# Substitutions in an antibody Fv against UPF0235 protein FHY64_10160

The target is UPF0235 protein FHY64_10160 from Rhodobacterales.

Target sequence: MPDLSHLAEPGTEIAVRVTPKASRARIELADDGTVKVWVTVSPEGGKANDAVIRQLAKALGVPKTALTLVRGAASRDKVVRLDHSTWRRR

Starting Fv, with VH and VL each numbered sequentially: VH: EVQLVQSGAEVKKPGESLKISCKGSGYPFFQYSMAWVRQMPGKGLEWMGMILLVKSIIRYSPSFQGQVTISADKSITTAYLQWSSLKASDTAMYYCARILPMFSDENHYWGQGTLVTVSS VL: DIVMTQTPLSSPVTLGQPASISCRSSQSFDEDEGDVYLSWLQQRPGQPPRLLIYKVSEKASGVPDRFSGSGAGTDFTLKISRVEAEDVGVYYCMQTKGKTYTFGGGTKVEIK

In silico complex, binder last:
Amino acid sequence: MPDLSHLAEPGTEIAVRVTPKASRARIELADDGTVKVWVTVSPEGGKANDAVIRQLAKALGVPKTALTLVRGAASRDKVVRLDHSTWRRR
Amino acid sequence: EVQLVQSGAEVKKPGESLKISCKGSGYPFFQYSMAWVRQMPGKGLEWMGMILLVKSIIRYSPSFQGQVTISADKSITTAYLQWSSLKASDTAMYYCARILPMFSDENHYWGQGTLVTVSS
Amino acid sequence: DIVMTQTPLSSPVTLGQPASISCRSSQSFDEDEGDVYLSWLQQRPGQPPRLLIYKVSEKASGVPDRFSGSGAGTDFTLKISRVEAEDVGVYYCMQTKGKTYTFGGGTKVEIK
């Protein structure tokens, strides 16, 4: 699991590109600043979205509840917002 | 709100150096790329290159490789386009732009442009 | 280096009539898991460019319904169903798939 905690600024919106049905879960920061997320689950039924939020939260070092999917619920190109205040726990 | 504010118009002579700037605000500057685009008078848009700030990678269009220098100062959230020796053919409008390929208006912002005039 | 070729260079159009702008790429945009990163920009006189269409056919926020994009492979089209006075300007296709981005040469839309 890469450390992407440098992206964990309150209110930031994180561009994500998702590959569903991958052979293994992984996450990486692409050269253009896109966070690429591979999930093993299908894109159907919101399973991919849940897996993306879980993986992104781990990489950012924030709770899942600090992340909101703001665009691209049905797209492989998503935007996830890190909410402003409730996650800054030590 | 995202803003890209460029430095003011320049009038230069051939052979002089020049460094123009683009200050980004209202977003995490280091998460994104910054592109430079030339528009010669009466002509179309030409992508010159970009700096991929996340990994500090610079990519140039083949037409501009070795002709200009793209750089950034992360401490003041500013990208730069620089010539060591200007030519009259460098007379153009220069735009900075934040362009991420996968998203629309939230990831596609343009500066106001910097007019560079190079004449004897 | 992906070359983008636009036609026509100029499109004088009677107010209220359609306009159609073509963009051809030198390489096929293999769909990257269903997405093609082909965009259309509008540059009004004296203004910076703005995004109209992304991913071939998706309208950017605030873009009127009279604009539409289509295409696949190497051939892409921007259509304006009924040209209005504020549509005067230059339109560019743009690819953002490659390591380097490229614009088409531009198409000037004007009212005749």
């Amino acid at each position: 699991m890469p450390d992407l905690s440098h992206l964990a600024e309150p209110g930031t919106e994180i561009a994500v590109r998702v590959t569903p049905k991958a052979s293994r879960a992984r996450i990486e920061l692409a050269d253009d600043g896109t966070v690429k997320v591979w999930v093993t689950v299908s894109p159907e039924g919101g399973k991919a979205n849940d897996a993306v939020i879980r993986q992104l939260a781990k990489a950012l070092g924030v709770p899942k509840t600090a992340l909101t999917l703001v665009r691209g619920a049905a797209s492989r190109d998503k935007v996830v917002r890190l909410d402003h205040s409730t996650w800054r726990r030590r | 709100e995202v803003q890209l504010v460029q430095s003011g118009a320049e009038v230069k002579k051939p052979g002089e150096s020049l460094k123009i700037s683009c200050k980004g605000s209202g977003y995490p500057f280091f998460q994104y790329s910054m592109a430079w685009v030339r528009q010669m008078p009466g002509k179309g848009l030409e992508w010159m290159g970009m700096i991929l700030l996340v990994k500090s990678i610079i990519r140039y269009s083949p037409s501009f490789q070795g002709q200009v220098t793209i750089s950034a100062d992360k401490s003041i959230t500013t990208a730069y386009l620089q010539w060591s020796s200007l030519k009259a053919s460098d007379t153009a409008m220069y735009y900075c732009a934040r362009i991420l390929p996968m998203f629309s208006d939230e990831n596609h912002y343009w500066g106001q442009g910097t007019l560079v005039t190079v004449s004897s | 280096d992906i070359v983008m070729t636009q036609t026509p260079l100029s499109s004088p159009v009677t107010l209220g009539q359609p306009a159609s702008i073509s963009c051809r790429s030198s390489q096929s945009f293999d769909e990257d898991e269903g997405d093609v990163y082909l965009s259309w920009l509008q540059q009004r006189p004296g203004q910076p460019p703005r995004l109209l269409i992304y991913k071939v056919s998706e309208k950017a926020s605030g873009v009127p319904d009279r604009f539409s994009g289509s295409g696949a492979g190497t051939d892409f089209t921007l259509k304006i169903s009924r040209v209005e006075a504020e549509d005067v300007g230059v339109y560019y296709c743009m690819q953002t798939k490659g390591k380097t981005y490229t614009f088409g040469g531009g198409t000037k839309v004007e009212i005749k």

However plausible they appear, the structures and binding effects reported here are predictions, not measurements.

1. The first design combines VH P28V, S33D and R59K with VL D35G, and comes out behind the starting Fv in the prediction. No reliable pose emerges, so its contacts are unknown. Originally, VH R59 forms a salt bridge with target D31, and VL D35 forms one with target R17. Glycine cannot keep the latter, which may contribute, but no substitution is isolated. The starting Fv remains the working design.

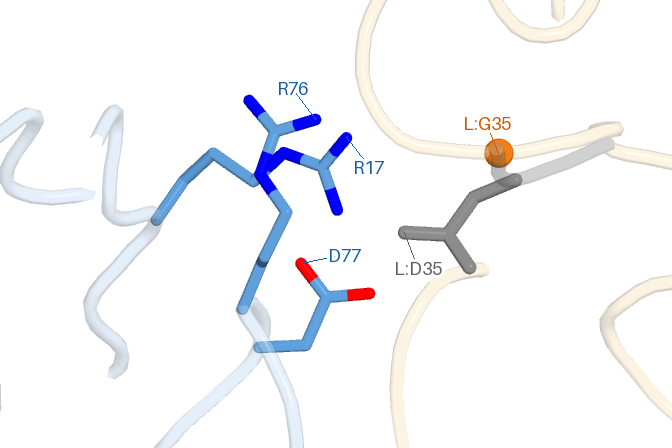
VL D35G is laid onto the earlier pose near target R17, R76 and D77, with the old side chain gray, the new residue orange and the target blue. In every panel, a dashed line is a polar contact in that particular model; a bond that most other predictions lack is treated as absent in the text.

2. VH P28N scores about level with the working design and is not kept. Proline only grazes target E9 and T12, and asparagine lies just as loosely against these residues and target H6 and L7. Neither side chain appears to contribute much.

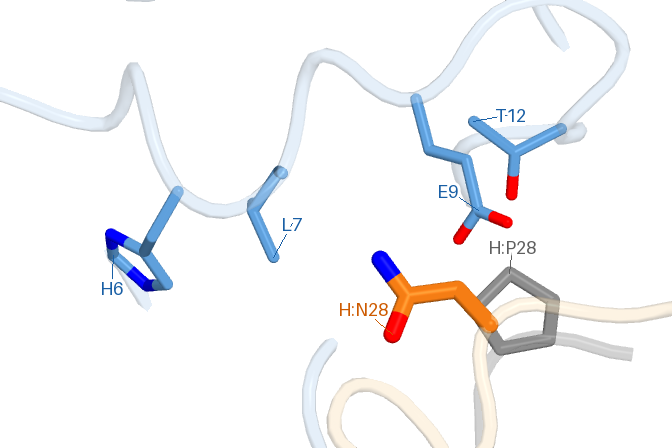
VH P28N is shown with target H6, L7, E9 and T12.

3. VH Y32K and V54Y together are predicted to destabilize the complex and are dropped. In the working design, VH Y32 hydrogen-bonds to the backbone of target E13, while VH V54 rests against target L29 and G33. The variant cannot be placed with confidence, leaving open whether the new charge, the larger ring or both are responsible.

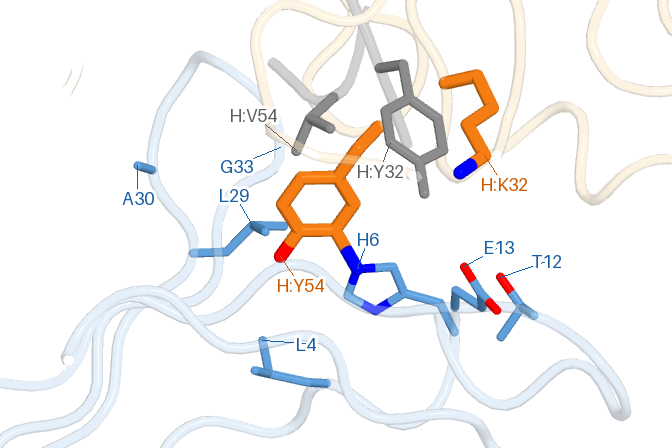
VH Y32K and V54Y appear among target residues including T12, E13, L29 and G33.

4. With VH K55R alone, the design scores below the working design, so lysine stays. That lysine lies along target D31, forms a salt bridge with it and hydrogen-bonds to the backbone of target L29. Arginine preserves the charge but yields no dependable pose, suggesting that its broader, flat end group fits less well.

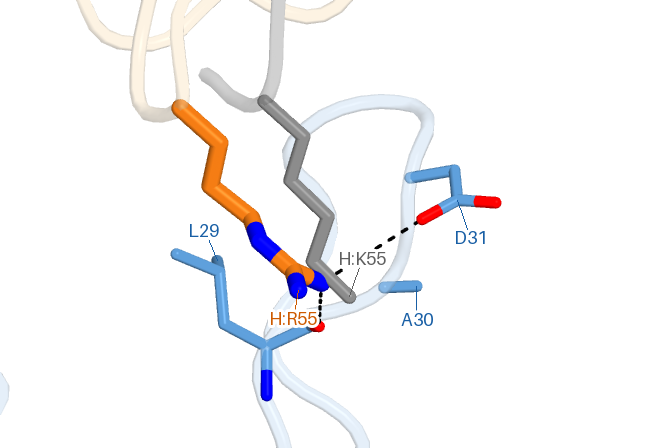
VH K55R is drawn beside target L29, A30 and D31.

5. VH M102F comes out behind in the prediction and is set aside. This CDR-H3 methionine fits against target A15, V16, T34 and D77. A rigid ring may follow that surface less easily than a flexible chain, although the variant's placement is too uncertain to confirm this.

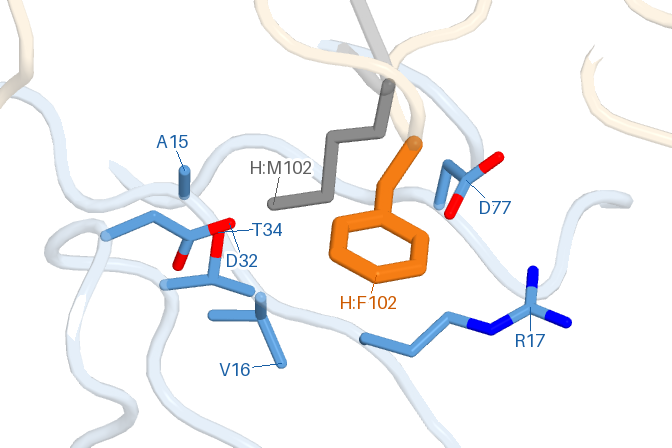
VH M102F is shown with nearby target residues, including A15, V16, T34 and D77.

6. The pair VH F29V and Y32M scores far above the working design and replaces it. Position 29 has no stable target contact before or after, and methionine gives up the tyrosine's hydrogen bond to the target E13 backbone. The pose shifts, bringing VH P28 against target E13 and VH F30 against target L4 and L7. Meanwhile, VH Q31 loses its hydrogen bond to target T12, and some CDR-H2 packing disappears. The benefit seems indirect, perhaps a resettling of CDR-H1, and cannot be assigned to either substitution alone.

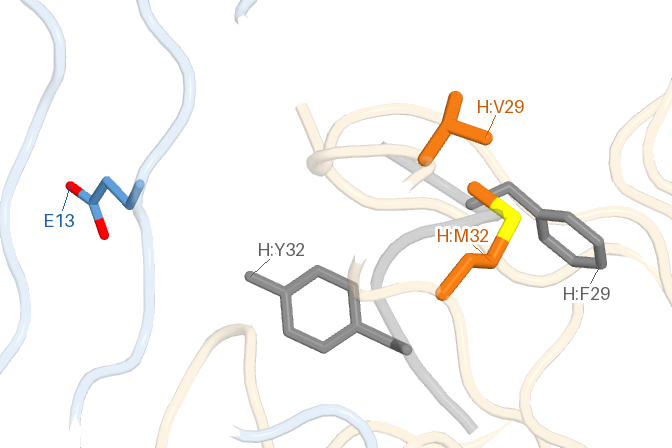
VH F29V and Y32M are drawn with target E13.

7. VH Y27Q, P28Y, Q31N and S56G are jointly predicted to stabilize the complex, and all enter the working design. The pose shifts again. Where tyrosine only brushed target T12, VH Q27 hydrogen-bonds to the target G11 backbone and lies against target E13. VH Y28 and F30 form backbone-to-backbone hydrogen bonds with target E13, and the VH Y28 backbone also bonds to target T12. The shorter VH N31 keeps glutamine's bonds to the backbone of target A15 and G33, while position 56 stays out of steady contact. Strand-like pairing may outweigh losses in CDR-H2, including the bond from VH K55 to target L29, but individual contributions are unresolved.

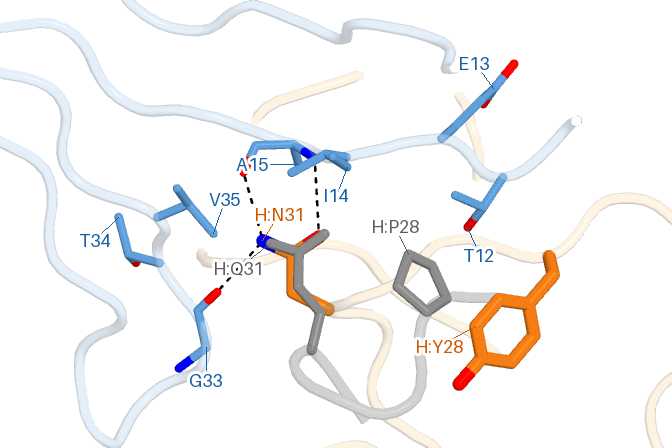
VH P28Y and Q31N appear with target T12 to A15 and G33 to V35.

8. Combining VH L52F with VL F29L puts the design far behind in the prediction, and neither is retained. VH L52 sits against target G33, where a close approach to the backbone may leave little room for a ring. VL F29 makes no lasting target contact but could support its own loop. Without a trustworthy pose, both explanations remain tentative.

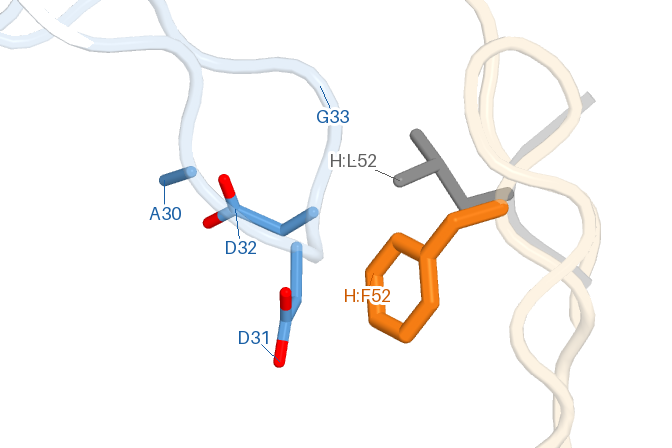
VH L52F is shown beside target A30, D31, D32 and G33.

9. A design carrying VH K55I and N107Q with VL E33D and Y37K scores far below the working design and is discarded. VL Y37 hydrogen-bonds to target R17 and D77, whereas lysine holds neither. The shorter VL D33 keeps the salt bridge to target R17 but trades the one to target R76 for a backbone hydrogen bond. VH I55 still contacts target L29, and VH Q107 remains peripheral. The thinner polar network around CDR-L1 is a plausible cause.

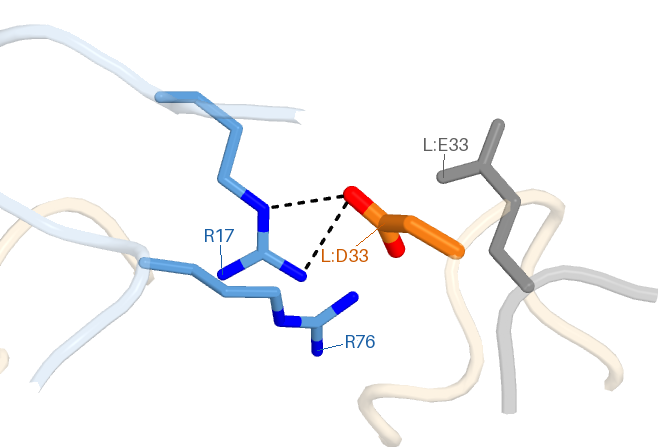
VL E33D is drawn with target R17 and R76, with the old binder laid onto the new pose.

10. VH V54Y, now on its own, is predicted to destabilize the complex greatly, and valine is kept. Valine scarcely reaches target L29, while tyrosine presses against target H6, L7 and L29. At the same time, VH F30 leaves target I14 and L29 for the more polar target E9 and T12. The added ring may compete with VH F30 for the same hydrophobic surface.

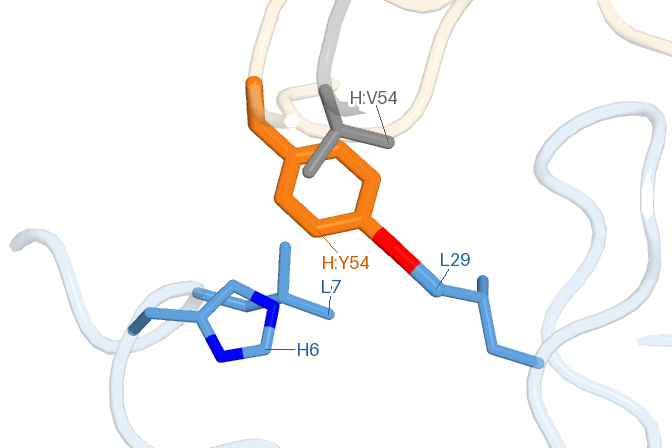
VH V54Y appears with target H6, L7 and L29.

11. VH Q27R with VL Y37D comes out behind in the prediction, leaving the working design unchanged. Both form salt bridges, VH R27 with target E13 and VL D37 with target R17. However, the pose shifts, and the glutamine's bond to target G11 and the tyrosine's contacts with target D77 are lost. The new charge pairs apparently do not compensate, perhaps because charged groups are costly to remove from water.

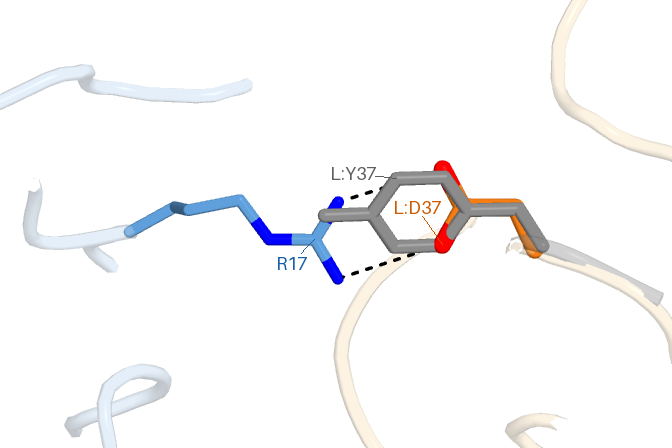
VL Y37D is shown with target R17, with the old binder laid onto the new pose.

12. VH F30V scores above the working design and is carried forward. Valine retains the packing against target L7 and I14 and the backbone pairing with target E13, while giving up phenylalanine's reach to target L29 and V35. VH V29 now meets target I14, and VH Y28 rests on target T12 instead of hydrogen-bonding to it. A compact, β-branched side chain favors an extended backbone and may let this segment settle along the target strand.

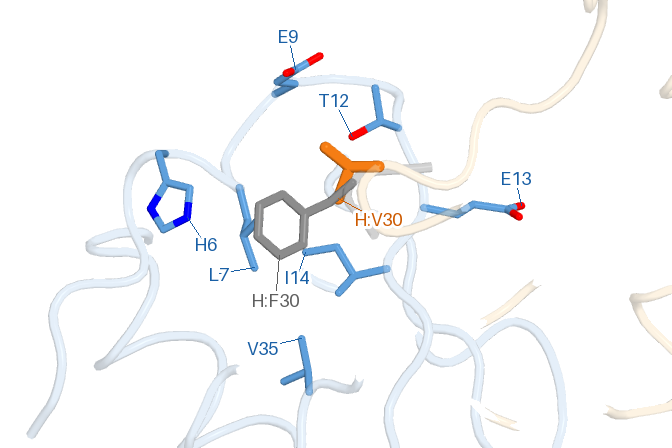
VH F30V is drawn among target residues including L7, T12, E13, I14 and V35.

13. VH Q27Y and V30T, together with VL F29L and K97L, fall far behind in the prediction and are not adopted. Threonine keeps the backbone pairing with target E13 but moves from target L7 and I14 to E9 and T12, suggesting that its hydroxyl suits the hydrophobic patch poorly. VH Y27 still lies against target E13. Neither VL position steadily engages the target, yet VL D32 loses its backbone hydrogen bond to target R17, so indirect effects may also count.

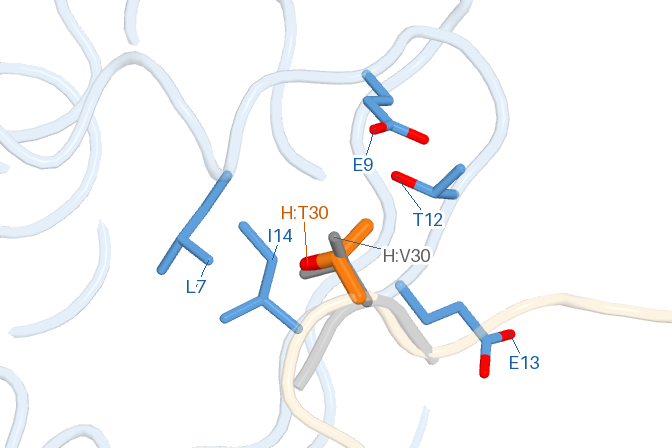
VH V30T appears with target L7, E9, T12, E13 and I14.

14. VH I57N leaves predicted stability about unchanged, and the working design keeps isoleucine. Asparagine turns a glancing contact with target D31 into a hydrogen bond to its backbone. Salt bridges also appear from VH D105 to target R71 and from VL E33 to target R17. The contacts do not explain why no benefit follows.

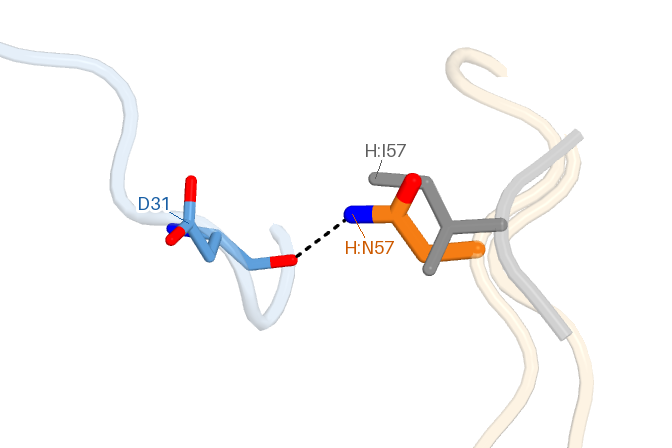
VH I57N is shown beside target D31.

15. VH V30N, L52H and S104G with VL E33D score far below the working design and are rejected. No convincing pose is obtained. Polar residues replace VH V30, which covers target L7 and I14, and VH L52, which abuts target D32 and G33. Shortening VL E33 could also weaken its contacts with target T19 and R76, whereas VH S104 has no persistent contact to lose. These effects cannot be separated.

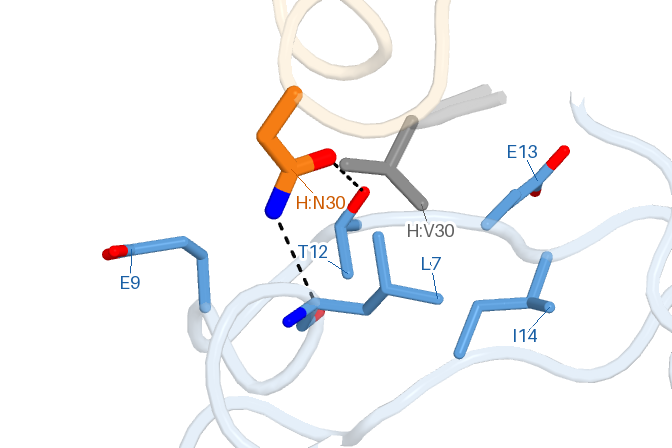
VH V30N is drawn with target L7, E9, T12, E13 and I14.

Design 12 is the best overall and comes out far ahead of the starting Fv in the prediction, with moderate confidence in its modelled interface. It carries VH Y27Q, P28Y, F29V, F30V, Q31N, Y32M and S56G, with VL unchanged.

Final sequence: VH: EVQLVQSGAEVKKPGESLKISCKGSGQYVVNMSMAWVRQMPGKGLEWMGMILLVKGIIRYSPSFQGQVTISADKSITTAYLQWSSLKASDTAMYYCARILPMFSDENHYWGQGTLVTVSS VL: DIVMTQTPLSSPVTLGQPASISCRSSQSFDEDEGDVYLSWLQQRPGQPPRLLIYKVSEKASGVPDRFSGSGAGTDFTLKISRVEAEDVGVYYCMQTKGKTYTFGGGTKVEIK

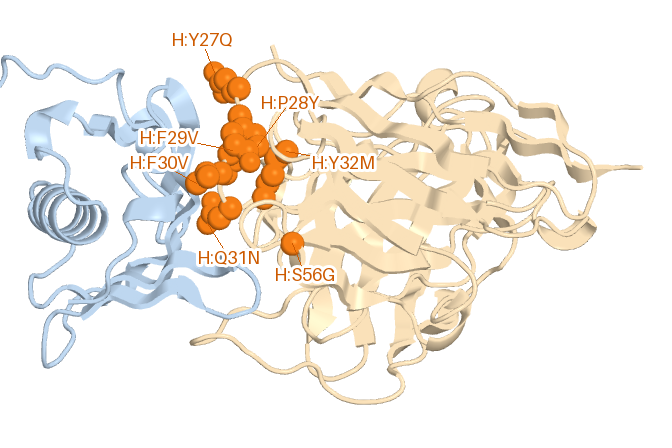
The whole final complex is shown with the target pale blue, the binder pale orange and side chains that differ from the start as orange spheres.

Against this target, the predictions favor a CDR-H1 that runs along the strand from target T12 to A15, with the backbones of VH 28 and 30 paired to target E13. A compact hydrophobic residue at VH 30, facing target L7 and I14, has the clearest support, since valine gives a gain on its own. Glutamine at VH 27, tyrosine at 28, valine at 29, asparagine at 31 and methionine at 32 are supported only in combination.

Around this segment, the predictions favor flexible methionine at VH 102 against target R17, T34 and D77, a small side chain at VH 54, and lysine over arginine at VH 55. Complementary charges complete the modelled interface: VL E33, VL D35 and VH E106 meet target R76, R17 and R71, respectively, and VL K55 meets target D77.

The clearest things to avoid are aromatic bulk at VH 54 and VH 102. Polar residues at VH 30 and replacements of VH L52 or VL F29, E33 or Y37 also accompany poorer predictions, though always alongside other substitutions. An added salt bridge or hydrogen bond does not by itself ensure stronger predicted binding.